Biochemist: The site on Polynucleobacter FliS, a flagellar biosynthetic protein, is a helical surface where acidic side chains lie among hydrophobic ones. How does a nanobody cover the greasy parts without stranding the charges?

The target: MNKAALKYADGNNLTSVMAADARELIVLIHERIFDHLTTAKKALENDQMPADSFVKASDLIIKGLLGCLDYKKGKEIAENLSVIYLWSIQELISARAERSADKVQDVINTLTPLYEAWVEISDRV

The starting nanobody: EVQLVESGGGLVQAGGSLGLSCSASGLSISDYSMGWYRQAPGKQREFVARIFTGGSTIYADTVKGRFTISRDNAKNTVYLQMNSLKPEDTAVYYCSSRALFSSSYWGQGTLVTVSS

The two are predicted to dock like this:
Amino acid sequence: MNKAALKYADGNNLTSVMAADARELIVLIHERIFDHLTTAKKALENDQMPADSFVKASDLIIKGLLGCLDYKKGKEIAENLSVIYLWSIQELISARAERSADKVQDVINTLTPLYEAWVEISDRV
Amino acid sequence: EVQLVESGGGLVQAGGSLGLSCSASGLSISDYSMGWYRQAPGKQREFVARIFTGGSTIYADTVKGRFTISRDNAKNTVYLQMNSLKPEDTAVYYCSSRALFSSSYWGQGTLVTVSS
Repeated sequence: MNKAALKYADGNNLTSVMAADARELIVLIHERIFDHLTTAKKALENDQMPADSFVKASDLIIKGLLGCLDYKKGKEIAENLSVIYLWSIQELISARAERSADKVQDVINTLTPLYEAWVEISDRV
Repeated sequence: EVQLVESGGGLVQAGGSLGLSCSASGLSISDYSMGWYRQAPGKQREFVARIFTGGSTIYADTVKGRFTISRDNAKNTVYLQMNSLKPEDTAVYYCSSRALFSSSYWGQGTLVTVSS
């Protein structure tokens, strides 16, 4: 999944669907998601319920990432990205319901290579 | 004017440990996302670890549980503690800095060789 997204995330496709400033904002949004997920994981490891962190991470994925995809210009790339982001939301719902730090870590792991792909594309200027 | 200088590389036996440092000048690491990458001979550079300005960390699957990234903002230095080293960890390790709306800066690299 992440290798396919990287392959299709070359500069021509991403430049067509996003302004340069939007690429930097996508990177920042992922960084904020990682902050909230890290907070959530640590809280669960201490037997606390980090409801605020789950909400903030999910909101950033829905509004900041899914809401920014251009399916008309992005086509298969946008669809593949949405699959990853939608899976992340579902896994966070499960992680919260099950109080599972491991599932929070699974989301972090899944988003990590995608984040690094966005960073690489943003650094192309 | 910006410089990232890696140090601490060397030869180590499999199962051993090694600590890398990245000293920064010309920028304050507290304002940057700091990362470690590595490149083995004949292979593409790959992500190892990153620490964000807020202190959160992410790791490549291949190093989780064995490597730890940390920072000391007062010393303007980023660290990579590598434990349980394997021959496949042999590579040139690079320090990288990144901030919004700026290019990444890269160090020259430090060689880590893990013998079996």

Structural biologist: Every structure and binding outcome here is computed, not measured. Numbering runs sequentially along each chain, not by an antibody scheme. At the start, the binder's F52 and I58 in CDR2 rest against target F34 and Y115, while its R50 and R98 pair with acidic residues. Each trial alters the incumbent, the best binder so far.

Biochemist: Tell me plainly whether R to N at position 50, with R to F at 98, helps or harms binding.

Structural biologist: It harms predicted binding greatly. R50 in CDR2 forms a salt bridge with target E116, and R98 in CDR3 with target E24 and D123. The variant has no reliable placement. Removing two positive charges from an acidic interface is a plausible cause, but their effects can't be separated.

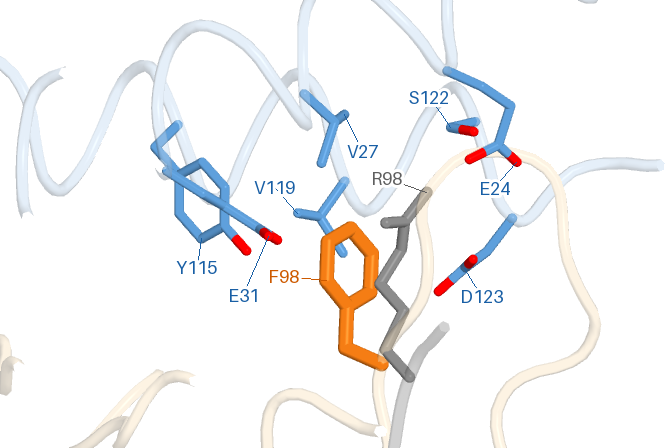
R to F at 98, overlaid on the earlier pose near target E24 and D123, with old side chains gray, new ones orange and target residues blue. Throughout, dashed lines are the polar contacts of just the one model drawn; a bond that most other predictions lack is treated as absent in the text.

Biochemist: What do S to G at position 56 and L to Y at 100 do to binding?

Structural biologist: They strengthen it greatly in the prediction, giving a new incumbent. S56 hydrogen-bonds to target D35; with glycine there, the backbones of binder G54, G55 and G56 all do, and binder T53 bonds to target R32. Glycine may let CDR2 curl around the carboxylate. In CDR3, Y100 keeps the leucine's contact with target L28. The substitutions share the credit.

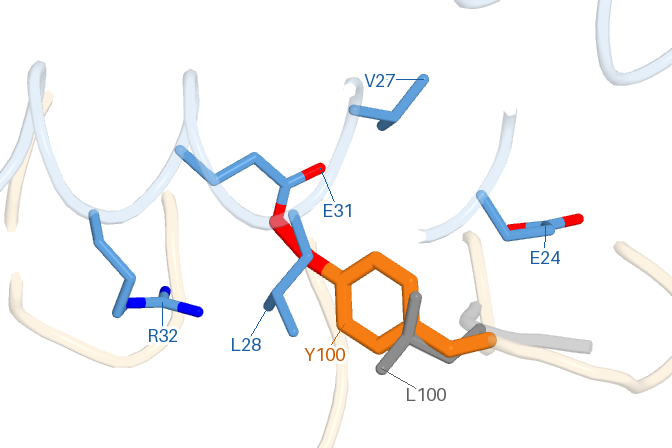
L to Y at 100, beside target E24 and L28.

Biochemist: Is binding impaired by F to Y at position 52 with I to V at 58?

Structural biologist: Yes, severely, the model predicts, and it finds no trustworthy pose. F52 lies against target E31, F34 and Y115, and I58 against target F34, T112 and Y115. Adding a hydroxyl and removing a methyl group look mild, but this hydrophobic cluster may need a close fit.

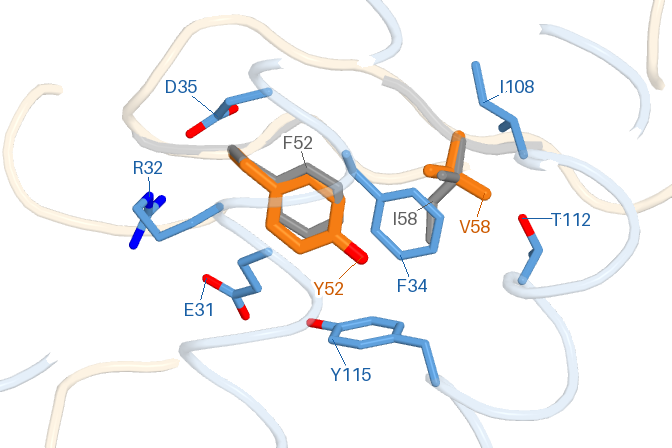
F to Y at 52 and I to V at 58, overlaid on the earlier pose near target F34 and Y115.

Biochemist: What does F to G at position 101 do to the strength of the complex?

Structural biologist: It strengthens the modelled complex and is carried forward. This CDR3 ring leans on target A20 and E24, whereas glycine hydrogen-bonds to E24 through its backbone. Binder R98 loses its salt bridge to E24, yet the design gains overall. I infer that a flexible backbone suits this acid better than a ring does.

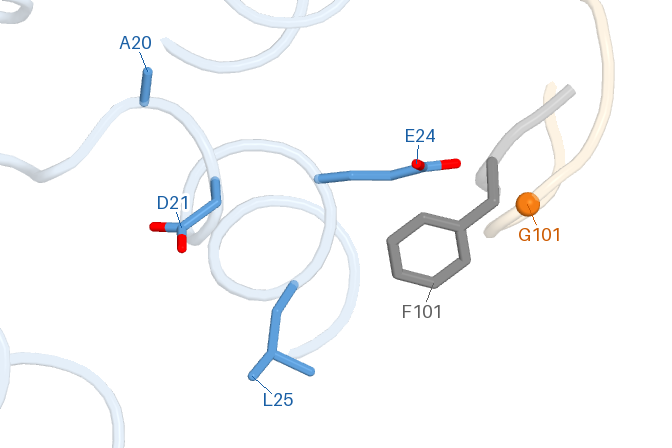
F to G at 101, beside target A20 and E24.

Biochemist: Explain what S to A at position 102 and S to R at 104 do to binding.

Structural biologist: They leave predicted binding about unchanged, so the incumbent stays. These CDR3 serines only graze target E24 and D123, respectively. A102 makes no lasting contact, while R104 forms a salt bridge with D123. An exposed ion pair may barely repay the cost of shedding water.

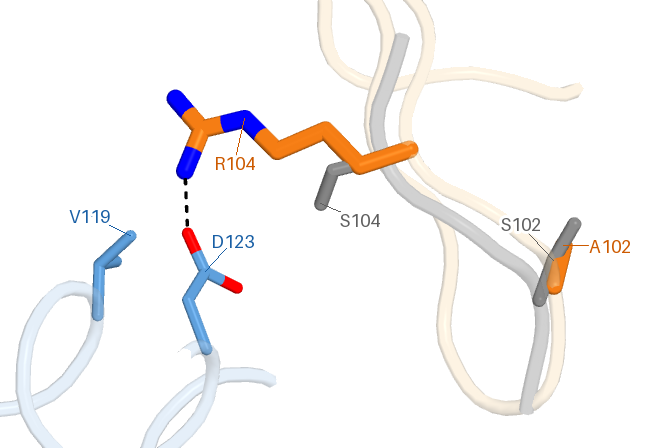
S to R at 104 and S to A at 102, with target V119 and D123.

Biochemist: Does S to T at position 104, alone, help or harm?

Structural biologist: Neither, really, by the prediction, and it isn't kept. Threonine brushes target D123 just as serine does, and its extra methyl group seems to find nothing to do.

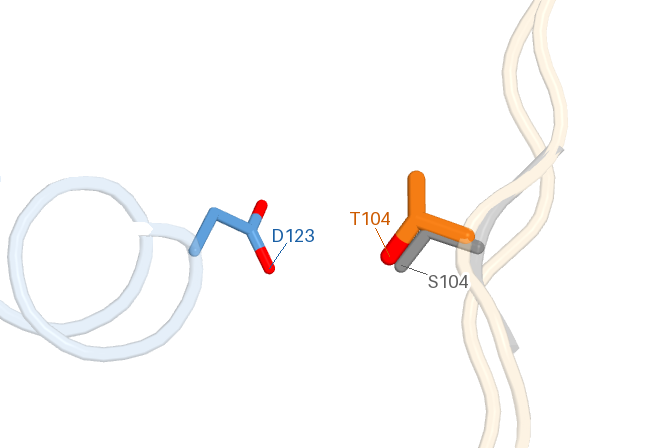
S to T at 104 near target D123, with the old binder overlaid on the new pose.

Biochemist: What does G to D at position 56 do to binding?

Structural biologist: It weakens predicted binding drastically. The G56 backbone hydrogen-bonds to target D35, and the variant yields no dependable pose. Aspartate would probably bring like charges together, and might also prevent the turn that glycine allows.

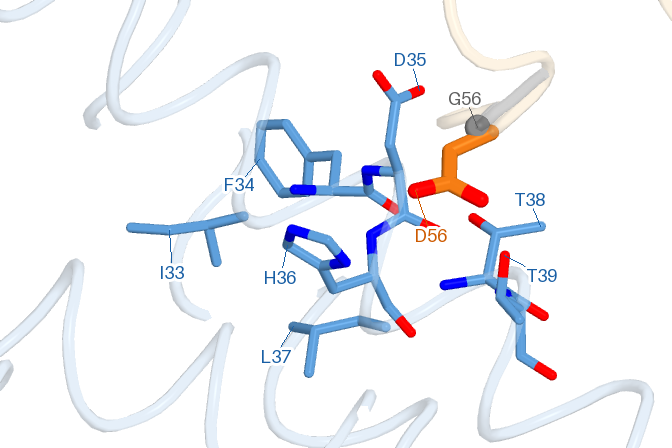
G to D at 56, overlaid on the earlier pose near target D35 and T38.

Biochemist: Is binding impaired by F to V at position 52?

Structural biologist: Yes, clearly impaired in the model. Valine still touches target E31 but no longer reaches F34 or Y115. New hydrogen bonds, from binder S33 to target E31 and binder R50 to target Y115, don't make up the difference. As a lone substitution, it suggests that the ring's reach into the aromatic patch matters.

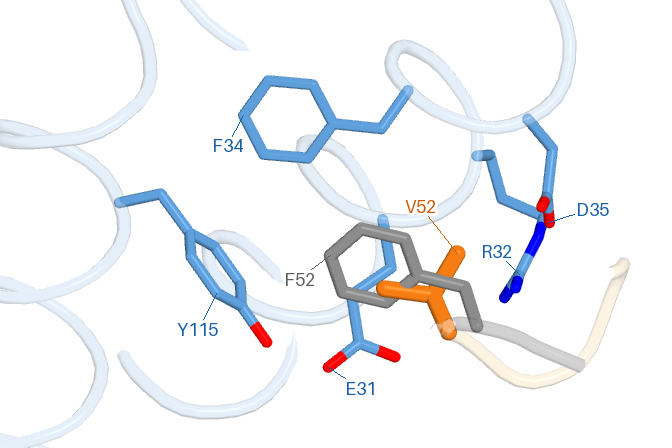
F to V at 52, with target E31, F34 and Y115.

Biochemist: What happens to the strength of the complex with F to T at position 52, I to F at 58, R to N at 98 and G to D at 101?

Structural biologist: The predicted complex is much weaker, and the binder shifts. T52 hydrogen-bonds to target D35 but leaves the aromatic patch, and F58 loses target T112. N98 trades the salt bridge with target D123 for contacts with E24 and L28, while D101 gives up the backbone bond to E24. The framework's Y37 and F47 also slip off target E116. With so much moving, no single substitution can be blamed.

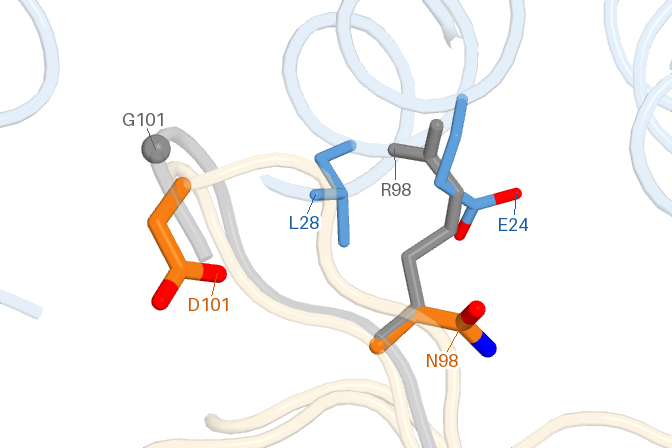
R to N at 98 and G to D at 101 near target E24 and L28, with the old binder overlaid on the new pose.

Biochemist: Explain what F to L at position 52 and R to K at 98 do to binding.

Structural biologist: They sharply impair predicted binding. K98 bridges both target E24 and D123, though it loses arginine's packing against V27 and V119. L52 keeps target E31 and F34 but misses Y115, and all three CDR2 glycines let go of target D35. I suspect the phenylalanine helps hold that loop in place.

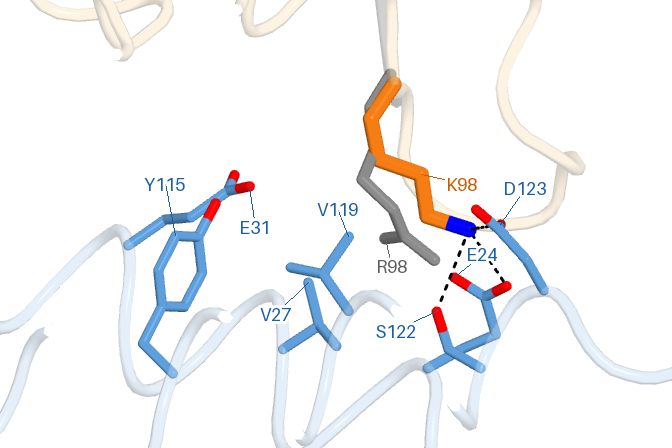
R to K at 98, with target E24, V119 and D123.

Biochemist: Tell me plainly whether R to M at position 98, with A to H at 99, helps or harms.

Structural biologist: It harms computed binding. Methionine keeps contact with target V119, but loses the salt bridge to D123 and the hydrogen bond to S122. Alanine skims target E24, while histidine holds on to nothing. Binder Y100 also comes away from target E24, L25 and L28, so the cost may lie in a rearranged CDR3 as well as the missing charge.

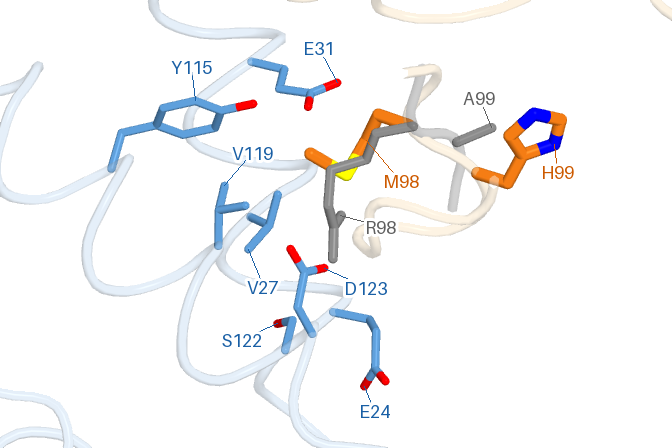
R to M at 98 and A to H at 99, with target V119, S122 and D123.

Biochemist: What do G to S at position 56 and S to G at 102 do to binding?

Structural biologist: They weaken it greatly in the prediction. S56 bonds to target D35 and touches T38, as in the starting design, but binder G54 and G55 lose D35, and binder T53 loses target R32. Position 102 makes only glancing contacts either way. That points toward glycine at 56 enabling the network, though the second substitution leaves some doubt.

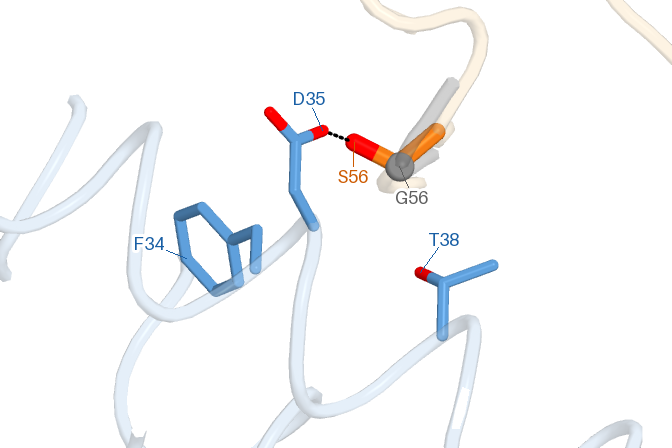
G to S at 56, with target F34, D35 and T38.

Biochemist: Is binding impaired by S to G at position 33, F to L at 52, T to S at 57 and Y to W at 59?

Structural biologist: Yes, heavily, according to the model. L52 again misses target Y115, and binder G55 and G56 lose target D35. S57 lacks threonine's backbone bond to target T38, and binder I58 leaves target T112. Positions 33, in CDR1, and 59 have little contact before or after. CDR2 seems to loosen, as in the other trial with L52.

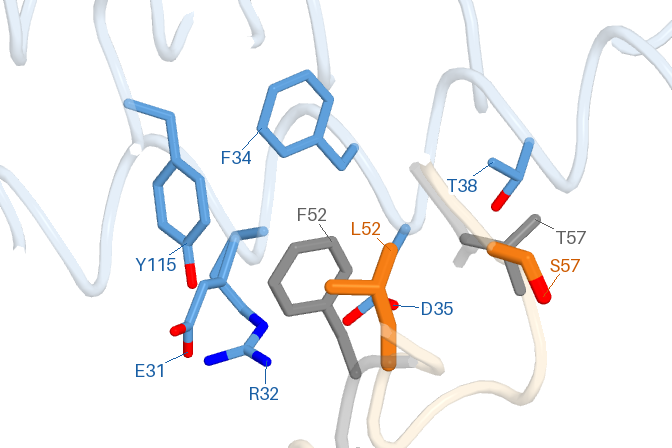
F to L at 52 and T to S at 57, with target F34, D35, T38 and Y115.

Biochemist: What do S to R at position 30, R to S at 50, R to K at 98 and S to R at 104 do to the strength of the complex?

Structural biologist: They strengthen the predicted complex, and this becomes the incumbent. K98 pairs with target E24, while R104 takes over D123. S50 gives up the salt bridge to target E116, and binder Y37 loses its bond there too, but binder S33 gains one to target E31. Position 30, in CDR1, makes no stable contact either way. Giving each of two acids its own partner may help, but K98 and R104 each appeared earlier without a gain, so only the combination earns credit.

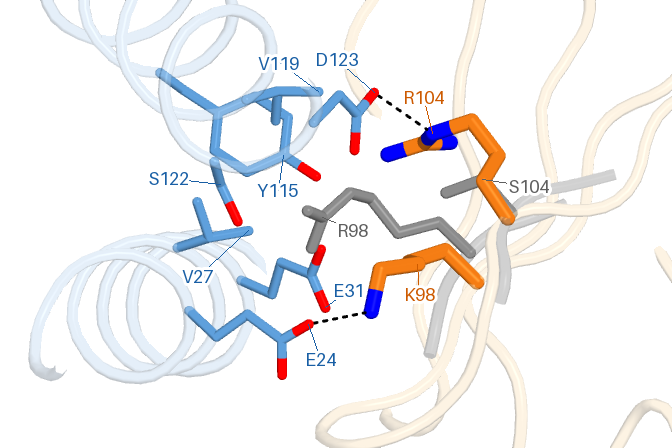
R to K at 98 and S to R at 104, with target E24 and D123.

Biochemist: Explain what S to N at position 50, G to V at 54, G to A at 56 and G to L at 101 do to binding.

Structural biologist: They impair predicted binding severely, leaving no credible pose. S50 hardly meets the target, but the three glycines offer backbone bonds to target D35 and E24. Side chains there could crowd those close approaches or distort the loops.

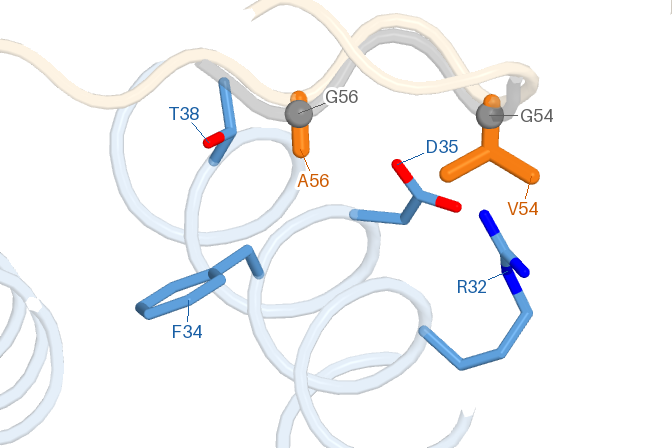
G to A at 56 and G to V at 54, overlaid on the earlier pose near target R32 and D35.

Biochemist: Do F to K at position 52 and T to S at 57 help or harm?

Structural biologist: They do great harm in the prediction, and the binder's placement is uncertain. Lysine could in principle pair with target E31, but it would put a charge where the ring meets target F34 and Y115. Serine may also disturb the backbone bond from position 57 to target T38.

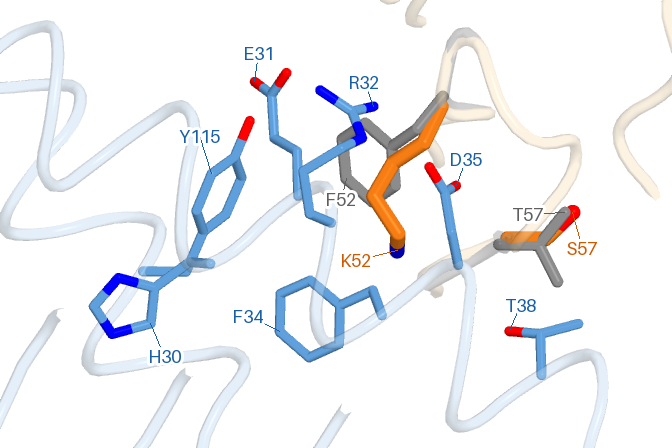
F to K at 52 and T to S at 57, overlaid on the earlier pose near target E31, F34 and T38.

Biochemist: What do S to R at position 50, F to R at 52, G to E at 54 and Y to I at 59 do to binding?

Structural biologist: They weaken predicted binding drastically, with no convincing pose. Earlier incumbents carry R50, and Y59 only brushes target T112. The likelier culprits are R52, which replaces the ring at the aromatic patch, and E54, which would set an acid beside target D35.

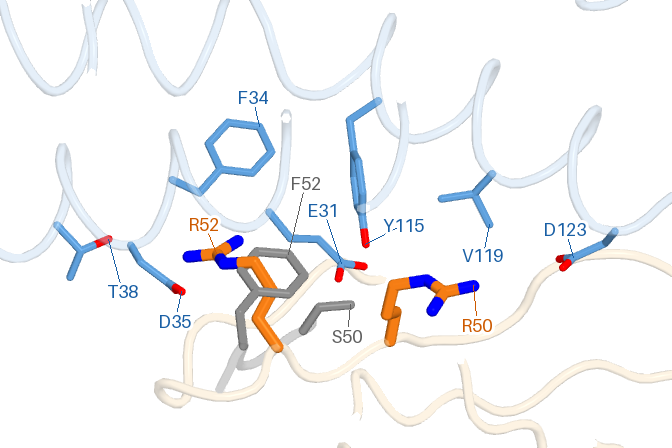
F to R at 52 and S to R at 50, overlaid on the earlier pose near target E31, F34 and Y115.

Biochemist: Which design comes out best, then?

Structural biologist: The one carrying R30, S50, G56, K98, Y100, G101 and R104. Its modelled interface is confident, and it is predicted to bind far better than the start.

Its sequence: EVQLVESGGGLVQAGGSLGLSCSASGLSIRDYSMGWYRQAPGKQREFVASIFTGGGTIYADTVKGRFTISRDNAKNTVYLQMNSLKPEDTAVYYCSSKAYGSSRYWGQGTLVTVSS

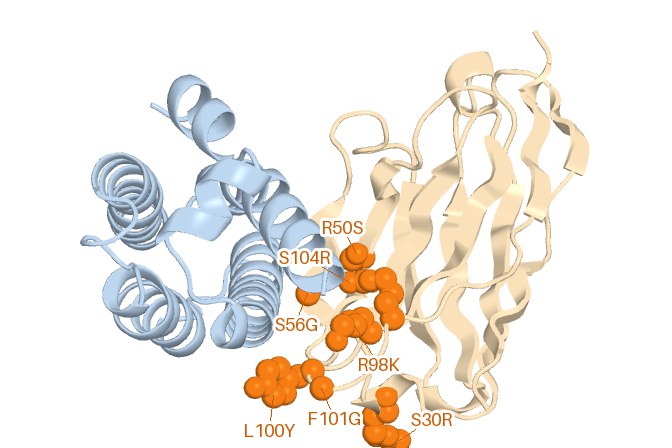
The final complex, with the target pale blue, the binder pale orange and side chains that differ from the start as orange spheres.

Biochemist: So what does this target want from a binder?

Structural biologist: The predictions favor phenylalanine at binder position 52 and isoleucine at 58 against target F34 and Y115, although 58 is never varied alone. They favor glycines at 54 to 56, presenting backbone to target D35, flanked by threonines that bond to target R32 and T38. In CDR3, the best design lays Y100 on target L25 and L28, offers the G101 backbone to E24, and has positive side chains at 98 and 104 for E24 and D123. The salt bridge from position 50 appears dispensable in that setting.

They disfavor smaller or more polar replacements for F52, side chains in the glycine turn, especially acidic ones, and loss of the charge at 98. An extra salt bridge is no guarantee of stronger predicted binding.